The starting design is a 93-residue minibinder that lays two of its strands against strands of the target, a sporulation protein from Bacillota (possibly a single domain of it).

Target sequence: MSRKRIKTGIRKVRPRIDLLGRALELPPGTLEKGPHIELSTNREAVVDGCRGVIDYNEDRIKLNLGRGTVTFKGRNLQISSFNQSLAVIRGFILSLEFNM

Starting design: MARSKSAVIEFETEDPEIFSRQRIYPDPDGGLVVEVDVEVDELDDEVVREILAEVDEAFAAMRASNRGLSLLVIINIEDRRGRRRVYLRRLRR

Structure prediction before any mutation:
Amino acid sequence: MSRKRIKTGIRKVRPRIDLLGRALELPPGTLEKGPHIELSTNREAVVDGCRGVIDYNEDRIKLNLGRGTVTFKGRNLQISSFNQSLAVIRGFILSLEFNM
Amino acid sequence: MARSKSAVIEFETEDPEIFSRQRIYPDPDGGLVVEVDVEVDELDDEVVREILAEVDEAFAAMRASNRGLSLLVIINIEDRRGRRRVYLRRLRR
């Protein structure tokens, strides 16, 4: 019964994350200027703080984050936009590997 | 051997979409924060226990693949009335 609720009750909820920026839980990224990645399911990633593209093909996209790298692995991966330091990756994302 | 630290985050392709939204960013204390949003019909203790068990199971492989990069996992659970609970898990070696 409870398992069925988990399966059917899961939805996207975004707005309350910025409220975790309260004193004791520390605002994410607010005290540390660095990359921020938001994933919408396993089909889209928004990377803020991207300094450049190191490797790019349908199965793998590797990004320079300044202080490290992130490698997206998957299928049909594309960088759908890249403006200043914001990169949007779409496709079927299987994994992210950070090296910092 | 290598002085860099690494972590791998894997996504299941056939499960319910428990990780429908995730945010990943630097932890001020070192490492990374992974925020996971979970939405349920109604919050109660049994539902929360099941979600946390699935989260712990889903992140087990990440613990094994982590090479010295600390992860702070934040689980935000919200029901249809806007009631909210927040849980923390620290994945380190």
């Amino acid at each position: 019964m409870s398992r069925k609720r988990i399966k059917t009750g899961i939805r996207k909820v975004r707005p309350r994350i910025d409220l975790l920026g309260r004193a004791l839980e520390l605002p994410p990224g607010t005290l540390e200027k660095g990359p921020h990645i938001e994933l919408s399911t396993n089909r889209e990633a928004v990377v803020d703080g991207c300094r450049g593209v190191i490797d790019y093909n349908e199965d793998r996209i590797k990004l320079n984050l300044g202080r490290g790298t992130v490698t997206f692995k998957g299928r049909n991966l594309q960088i759908s936009s890249f403006n200043q330091s914001l990169a949007v990756i779409r496709g079927f994302i299987l994994s992210l590997e950070f090296n910092m | 051997m290598a002085r860099s630290k690494s972590a791998v985050i894997e996504f299941e392709t056939e499960d319910p979409e428990i990780f429908s939204r995730q945010r990943i960013y630097p932890d001020p204390d070192g490492g990374l924060v992974v925020e996971v949003d979970v939405e349920v019909d109604e919050l109660d203790d049994e539902v929360v226990r099941e979600i946390l068990a699935e989260v712990d199971e889903a992140f087990a492989a990440m613990r094994a693949s982590n090479r010295g990069l600390s992860l702070l996992v934040i689980i935000n659970i919200e029901d249809r009335r806007g009631r909210r609970r927040v849980y923390l898990r620290r994945l380190r070696r």

All structures and outcomes here are computed predictions, not measurements, and real binding may differ.

On the binder's first strand, Ala7, Ile9 and Phe11 form backbone hydrogen bonds with target Phe98, Leu96 and Leu94. On its second, Ser20, Gln22 and Ile24 pair likewise with target Thr41, Leu39 and Ile37. From the third, Leu32 rests on target Phe98 and Met100, and Glu39 forms a salt bridge with target Arg11. Each variant is compared with the parent sequence, meaning the best design so far.

K5S with L32A vs. the parent sequence: predicted weaker. In the parent, binder Lys5, in a loop, shares a backbone hydrogen bond with target Met100, and binder Leu32 covers target Phe98 and Met100. The variant cannot be placed reliably. Alanine would offer those hydrophobic side chains less cover, but either replacement could be responsible.

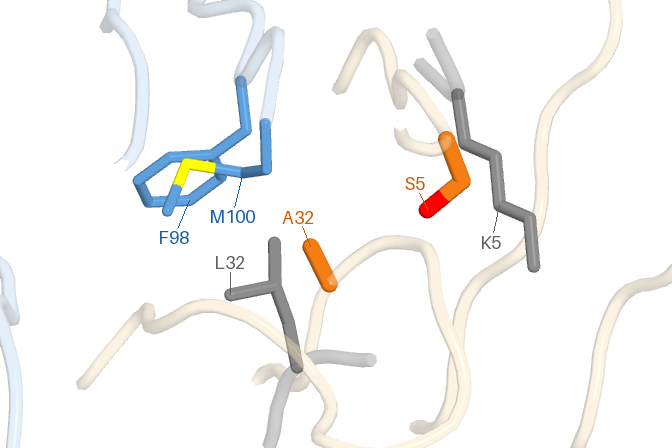
K5S and L32A beside target Phe98 and Met100, with old side chains in gray, new ones in orange and target residues in blue. The close-ups each come from a single predicted structure, whose polar contacts are dashed; the description keeps to bonds found in a majority of the models.

Bearing T13Y, I51N and R80E, the binder is predicted to bind less strongly. In the parent, loop residue Thr13 grazes target Asn42 and Leu94, Ile51 in the first helix grazes target Ile6, and loop residue Arg80 has no lasting contact. The variant's position is uncertain, and these faint contacts do not explain the loss.

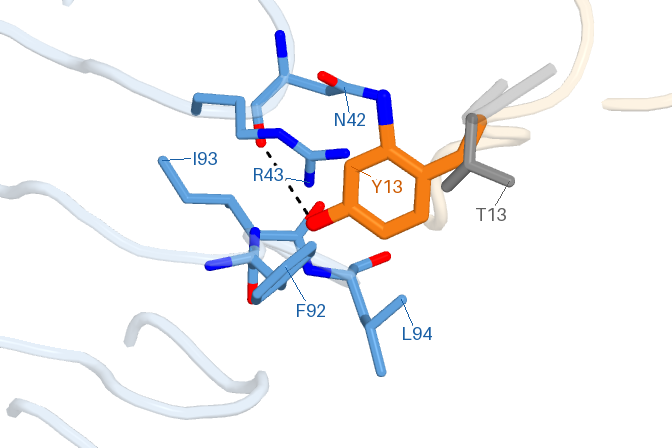
T13Y near target Asn42, Phe92 and Leu94.

After E50M, the binder is expected to hold the target more loosely than the parent does. Binder Glu50, in the first helix, only brushes target Ser2 and Ile6. Methionine removes a charge at this edge, but without a dependable model of the new complex the cause stays open.

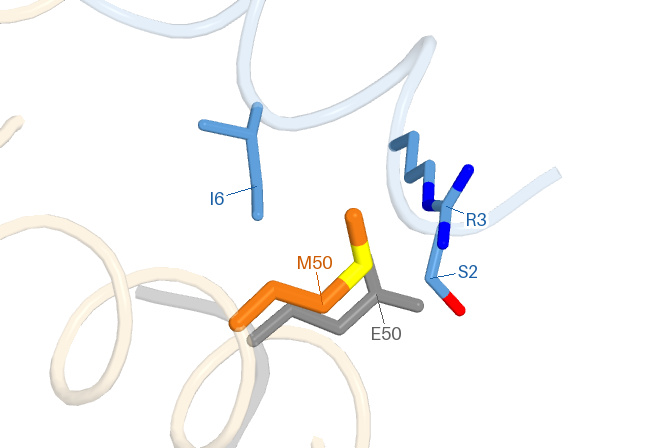
E50M, overlaid on the parent's pose, near target Ser2, Arg3 and Ile6.

K5I, V8R and I18W together vs. the parent sequence: weaker in the prediction. Beforehand, binder Lys5 bonds to the backbone of target Met100, Val8 on the first strand lies against target Glu97, and loop residue Ile18 meets target Ile10. Arginine and tryptophan need much more room, but no trustworthy arrangement emerges to show whether crowding matters.

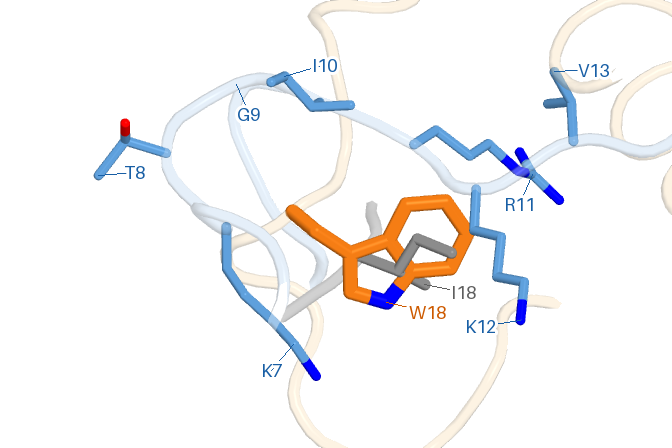
I18W beside the target stretch from Lys7 to Val13.

With E39L, the binder is modelled to bind less strongly. Binder Glu39 lies against target Ile10, Arg11 and Val13 and pairs its charge with the arginine. Leucine cannot make that salt bridge, a plausible cost, although the variant's own contacts are unresolved.

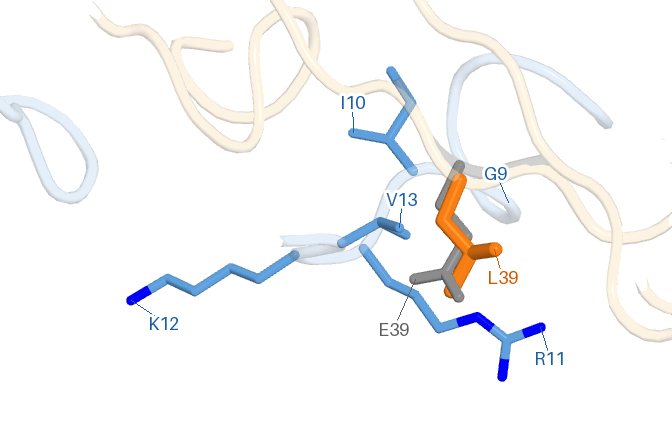
E39L, overlaid on the parent's pose, near target Ile10, Arg11 and Val13.

After S6D and I51L, the predicted hold is looser than the parent's. Binder Ser6, on the first strand, sits against target Asn99, and binder Ile51 just reaches target Ile6. Aspartate generally suits strands poorly, but the variant has no settled placement and the two effects cannot be separated.

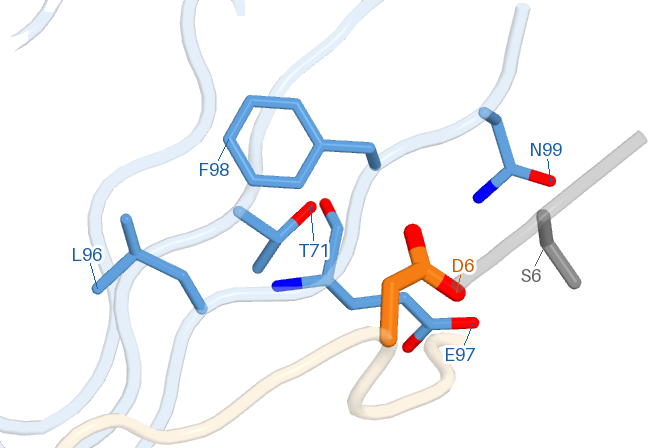
S6D, overlaid on the parent's pose, near target Glu97, Phe98 and Asn99.

R23M vs. the parent sequence: computed to be weaker. Binder Arg23, on the second strand, lies across target His36 and Glu38. Methionine is also long but uncharged, so it may suit this polar, acidic patch less well; its contacts cannot be assigned with confidence. The starting design remains the parent.

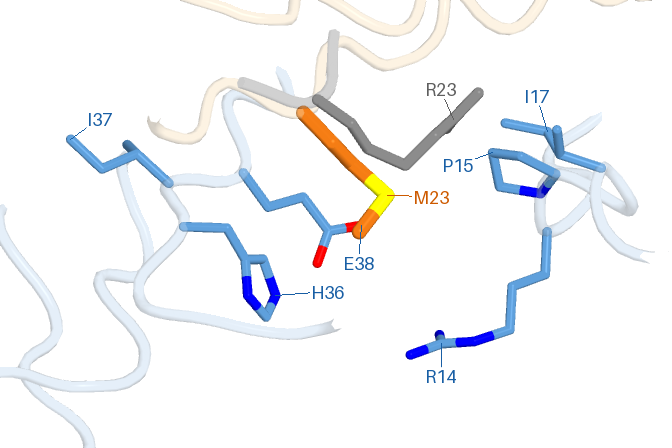
R23M near target His36, Ile37 and Glu38.

Bearing Q22M, the binder is predicted to bind more strongly. Both residues at this second-strand position hydrogen-bond through the backbone to target Leu39 and press against it, and nonpolar methionine is probably a better neighbor for leucine than an amide is. The binder also shifts: its Phe19 reaches target Thr41, its Arg21 nears the like-charged target Arg22, and its first strand loses packing on target Ser95, Phe98 and Asn99. Q22M is carried forward.

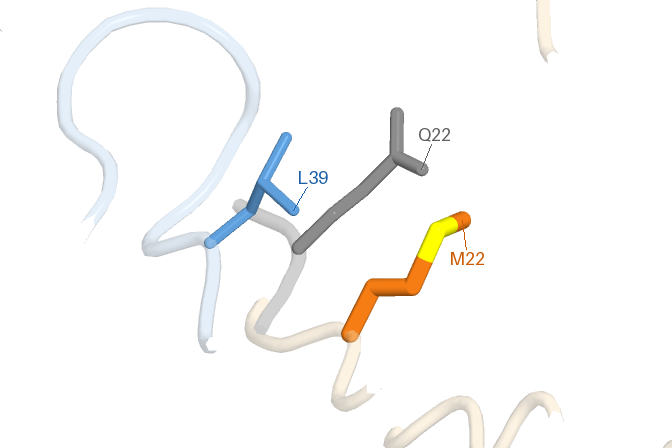
Q22M against target Leu39.

After E12D, the binder is expected to hold on more tightly than the parent does. Neither acid at this binder loop position has a persistent target contact. The binder resettles and its Leu32 picks up target Met100, so the benefit of the shorter side chain may be indirect. E12D joins the parent sequence.

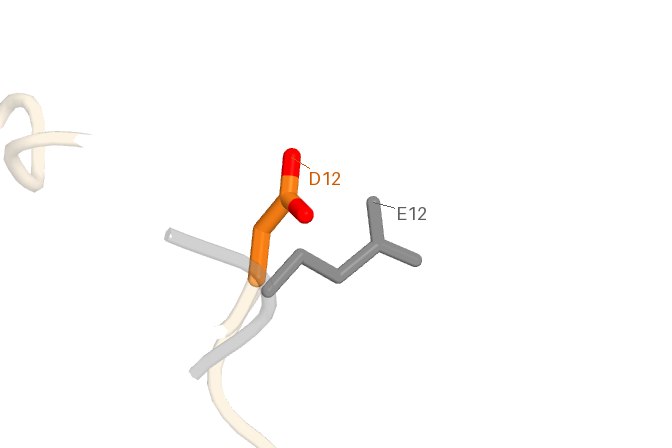
E12D, with the old binder overlaid on the new pose and no target residue close enough to draw.

L88Q vs. the parent sequence: predicted equivalent. On the binder's fifth strand, neither leucine nor glutamine steadily engages the target, which may be why the added polarity is tolerated. A shift brings binder Ser6 back against target Asn99 without evident benefit, and the replacement is not kept.

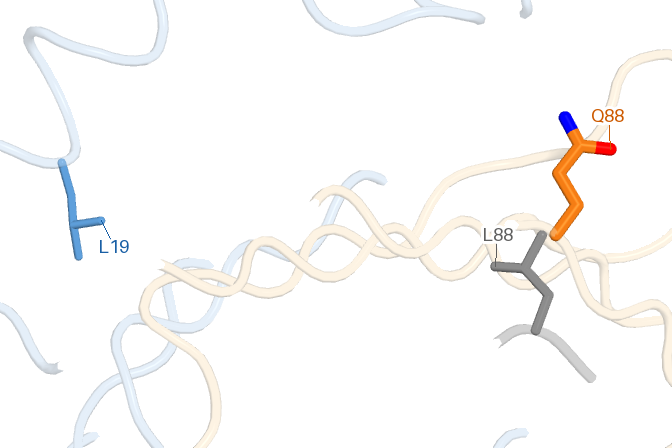
L88Q with target Leu19.

Bearing Y25S and P26F, the binder is predicted to bind far more strongly. On the second strand, binder Tyr25 leans on target His36, whereas serine only skims target Leu31, Pro35 and His36. Binder Pro26 meets target Gly34 and Pro35, whereas phenylalanine spans target Pro35, Phe98 and Met100. As the pose adjusts, binder Ser6 gains target Asn99 and binder Leu32 leaves target Met100. An aromatic ring on this hydrophobic patch is an appealing explanation, though this variant does not isolate it. Both replacements are kept.

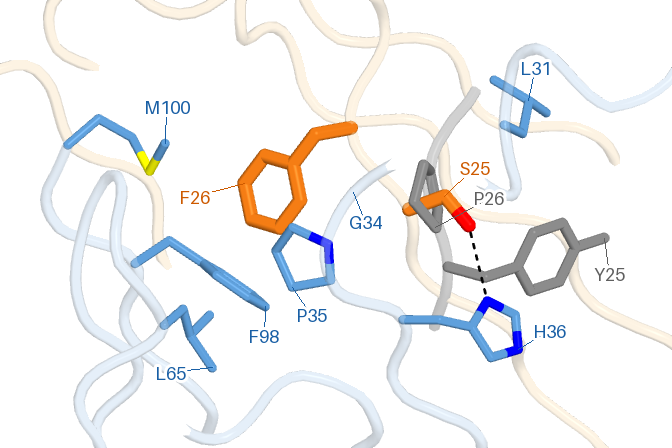
P26F and Y25S near target Pro35, His36, Phe98 and Met100.

After K5E, the modelled hold is looser than the parent's. The backbone hydrogen bond from this binder loop position to target Met100 survives, so the contacts do not account for the loss. Met100 ends the target chain shown, and a negative charge may be unwelcome near its terminal carboxylate. Lys5 stays.

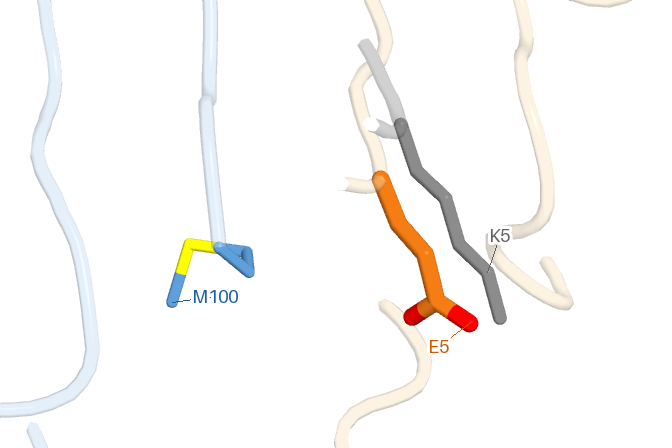
K5E beside target Met100.

M22V vs. the parent sequence: predicted far weaker. Valine keeps both the backbone bond and the packing with target Leu39, and binder Ile51 even gains target Ile6, so no lost contact explains the drop. Since methionine outperforms both polar glutamine and short, branched valine, the site seems to favor reach and flexibility as well as hydrophobicity. Met22 stays.

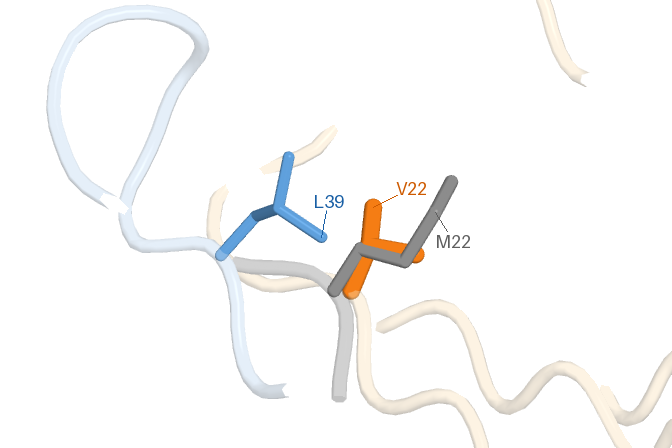
M22V against target Leu39.

With D15E, the binder's computed binding strength is about unchanged. Binder Asp15, in a loop, has no regular partner, while the longer glutamate reaches target Lys7 and forms a salt bridge. The pose moves, taking binder Glu17 from target Thr41 to Asn42. The new charge pair may do little more than repay the cost of displacing water, and D15E is set aside.

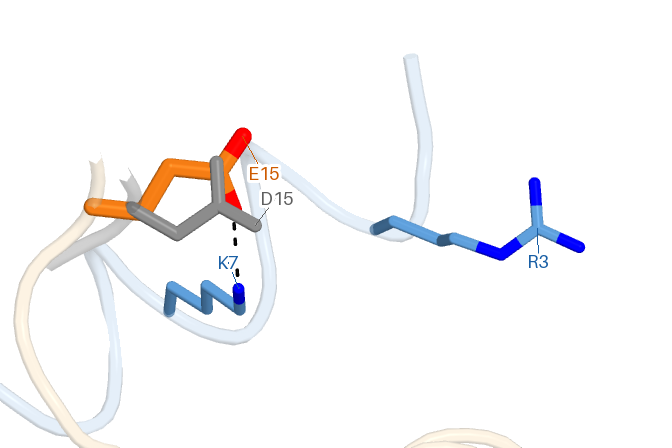
D15E near target Arg3 and Lys7.

After F19R, the binder is expected to hold on far more loosely than the parent does. Arginine at this loop position still touches target Thr41, as phenylalanine does, but the binder moves. Its Glu17 loses target Thr41 and its Arg21 loses target Glu38, while its Ser25 and Glu35 gain target His36 and Ile17, respectively. Trading a flat hydrophobic ring for a charge may unsettle the approach to the second strand. Phe19 stays.

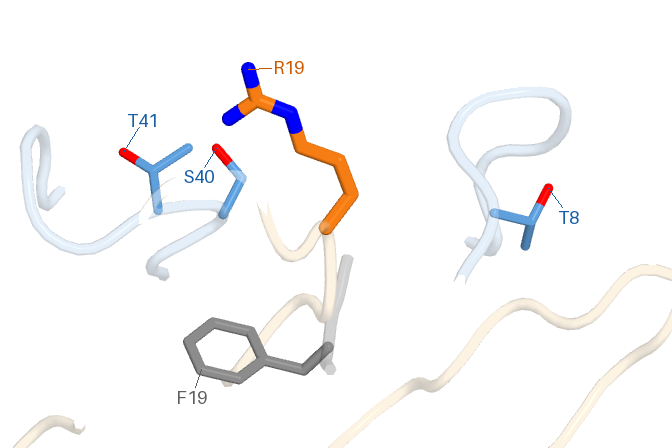
F19R near target Thr8, Ser40 and Thr41, with the old binder overlaid on the new pose.

F26P with E39L vs. the parent sequence: far weaker by prediction. Proline still touches target Pro35, Phe98 and Met100, though with a smaller side chain. Leucine stays against target Arg11 and Val13, but the hydrogen bonds that binder Glu39 makes to their backbones disappear. In the shifted pose, binder Thr13 leaves target Leu94, and binder Glu17 and Phe19 leave target Thr41. Either replacement may contribute, and neither is kept.

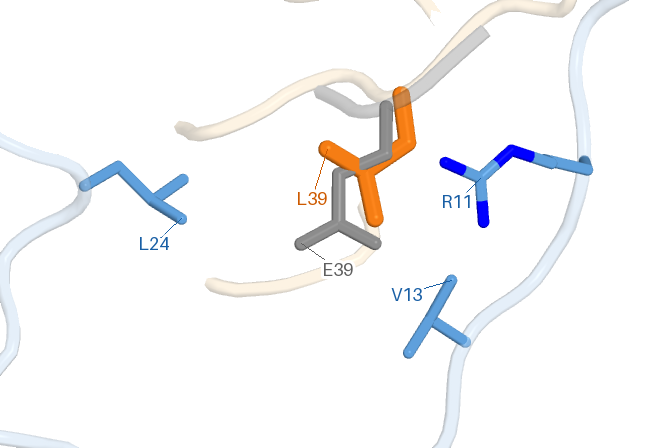
E39L near target Arg11, Val13 and Leu24, with the old binder overlaid on the new pose.

Bearing E17D, S25Y and V40I, the binder is predicted to bind more strongly. In the binder's loop, Glu17 rests on target Thr41, whereas the shorter Asp17 hydrogen-bonds to the backbone of target Asn42. Restored Tyr25 turns serine's glancing contact with target His36 into proper packing. On the third strand, Ile40, like valine, only brushes target Gly9 and Ile10, and it no longer reaches target Arg11. Binder Phe19 also spreads onto target Leu39 and Ser40. The credit cannot be divided, and all three are carried forward.

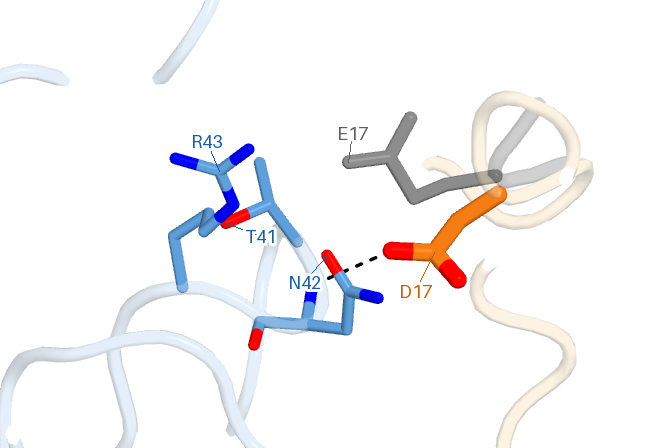
E17D near target Thr41, Asn42 and Arg43.

After F26P alone, the computed hold is far looser than the parent's. Binder Phe26 contacts target Pro35, Arg67, Phe98 and Met100, while proline reaches only target Gly34 and Pro35. This isolates position 26 and supports the inference that a large ring is valuable for bridging the target's Pro35 loop and the end of its chain. Phe26 stays.

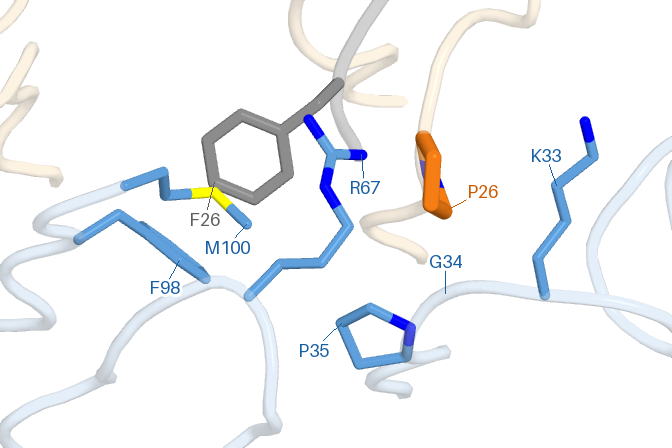
F26P among target Gly34, Pro35, Arg67, Phe98 and Met100.

K5N with S20D vs. the parent sequence: predicted far weaker. Binder Asn5 retains the backbone bond to target Met100. On the second strand, binder Ser20 lightly touches target Leu39 and Ser40, whereas aspartate makes a backbone bond with target Thr41. The binder shifts, however, and its Phe19 loses target Ser40. Losing a positive charge or adding a negative one may outweigh the new bond, but the contacts do not settle this. Neither replacement is kept.

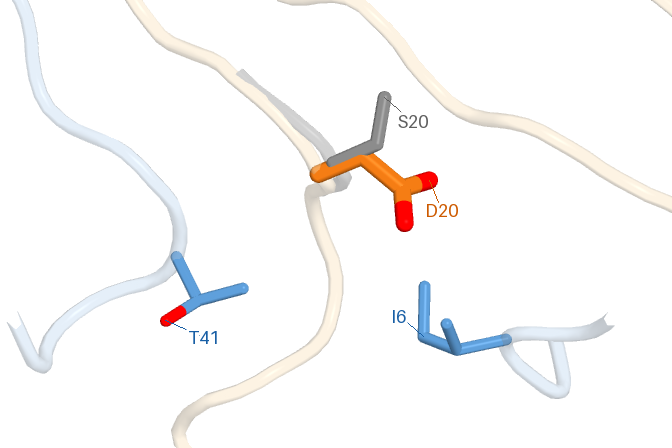
S20D near target Ile6 and Thr41, with the old binder overlaid on the new pose.

The best design overall carries E12D, E17D, Q22M, P26F and V40I. It is predicted to bind far more strongly than the starting design, and its interface is modelled with confidence.

Final design: MARSKSAVIEFDTEDPDIFSRMRIYFDPDGGLVVEVDVEIDELDDEVVREILAEVDEAFAAMRASNRGLSLLVIINIEDRRGRRRVYLRRLRR

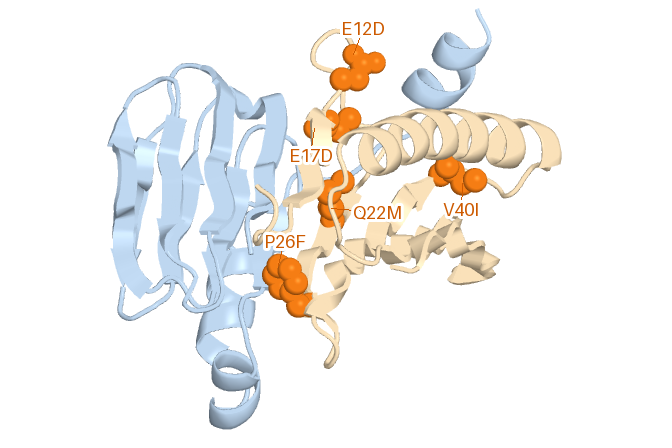
The whole final complex, with the target in pale blue, the binder in pale orange and side chains that differ from the start as orange spheres.

The predictions favor a binder that pairs backbones with two target strands: binder positions 5, 7, 9 and 11 along target Met100 to Leu94, and positions 22 and 24 along target Leu39 and Ile37. On that frame, the clearest preferences are a large aromatic at 26 for target Pro35, Phe98 and Met100, a long, flexible hydrophobic side chain at 22 for target Leu39, and phenylalanine over arginine at 19 for target Leu39 to Thr41.

They also favor arginine at binder position 23 beside target Glu38, lysine at 5 near the target's chain end, glutamate at 39 by the target's Arg11 loop and, for unclear reasons, aspartate at 12. Binder Asp17, Tyr25 and Ile40 are supported only as a group. The changes to avoid are shrinking positions 22 or 26, putting arginine at 19, reversing the charge at 5, and making 23 or 39 nonpolar. An extra salt bridge or hydrogen bond does not by itself ensure stronger predicted binding.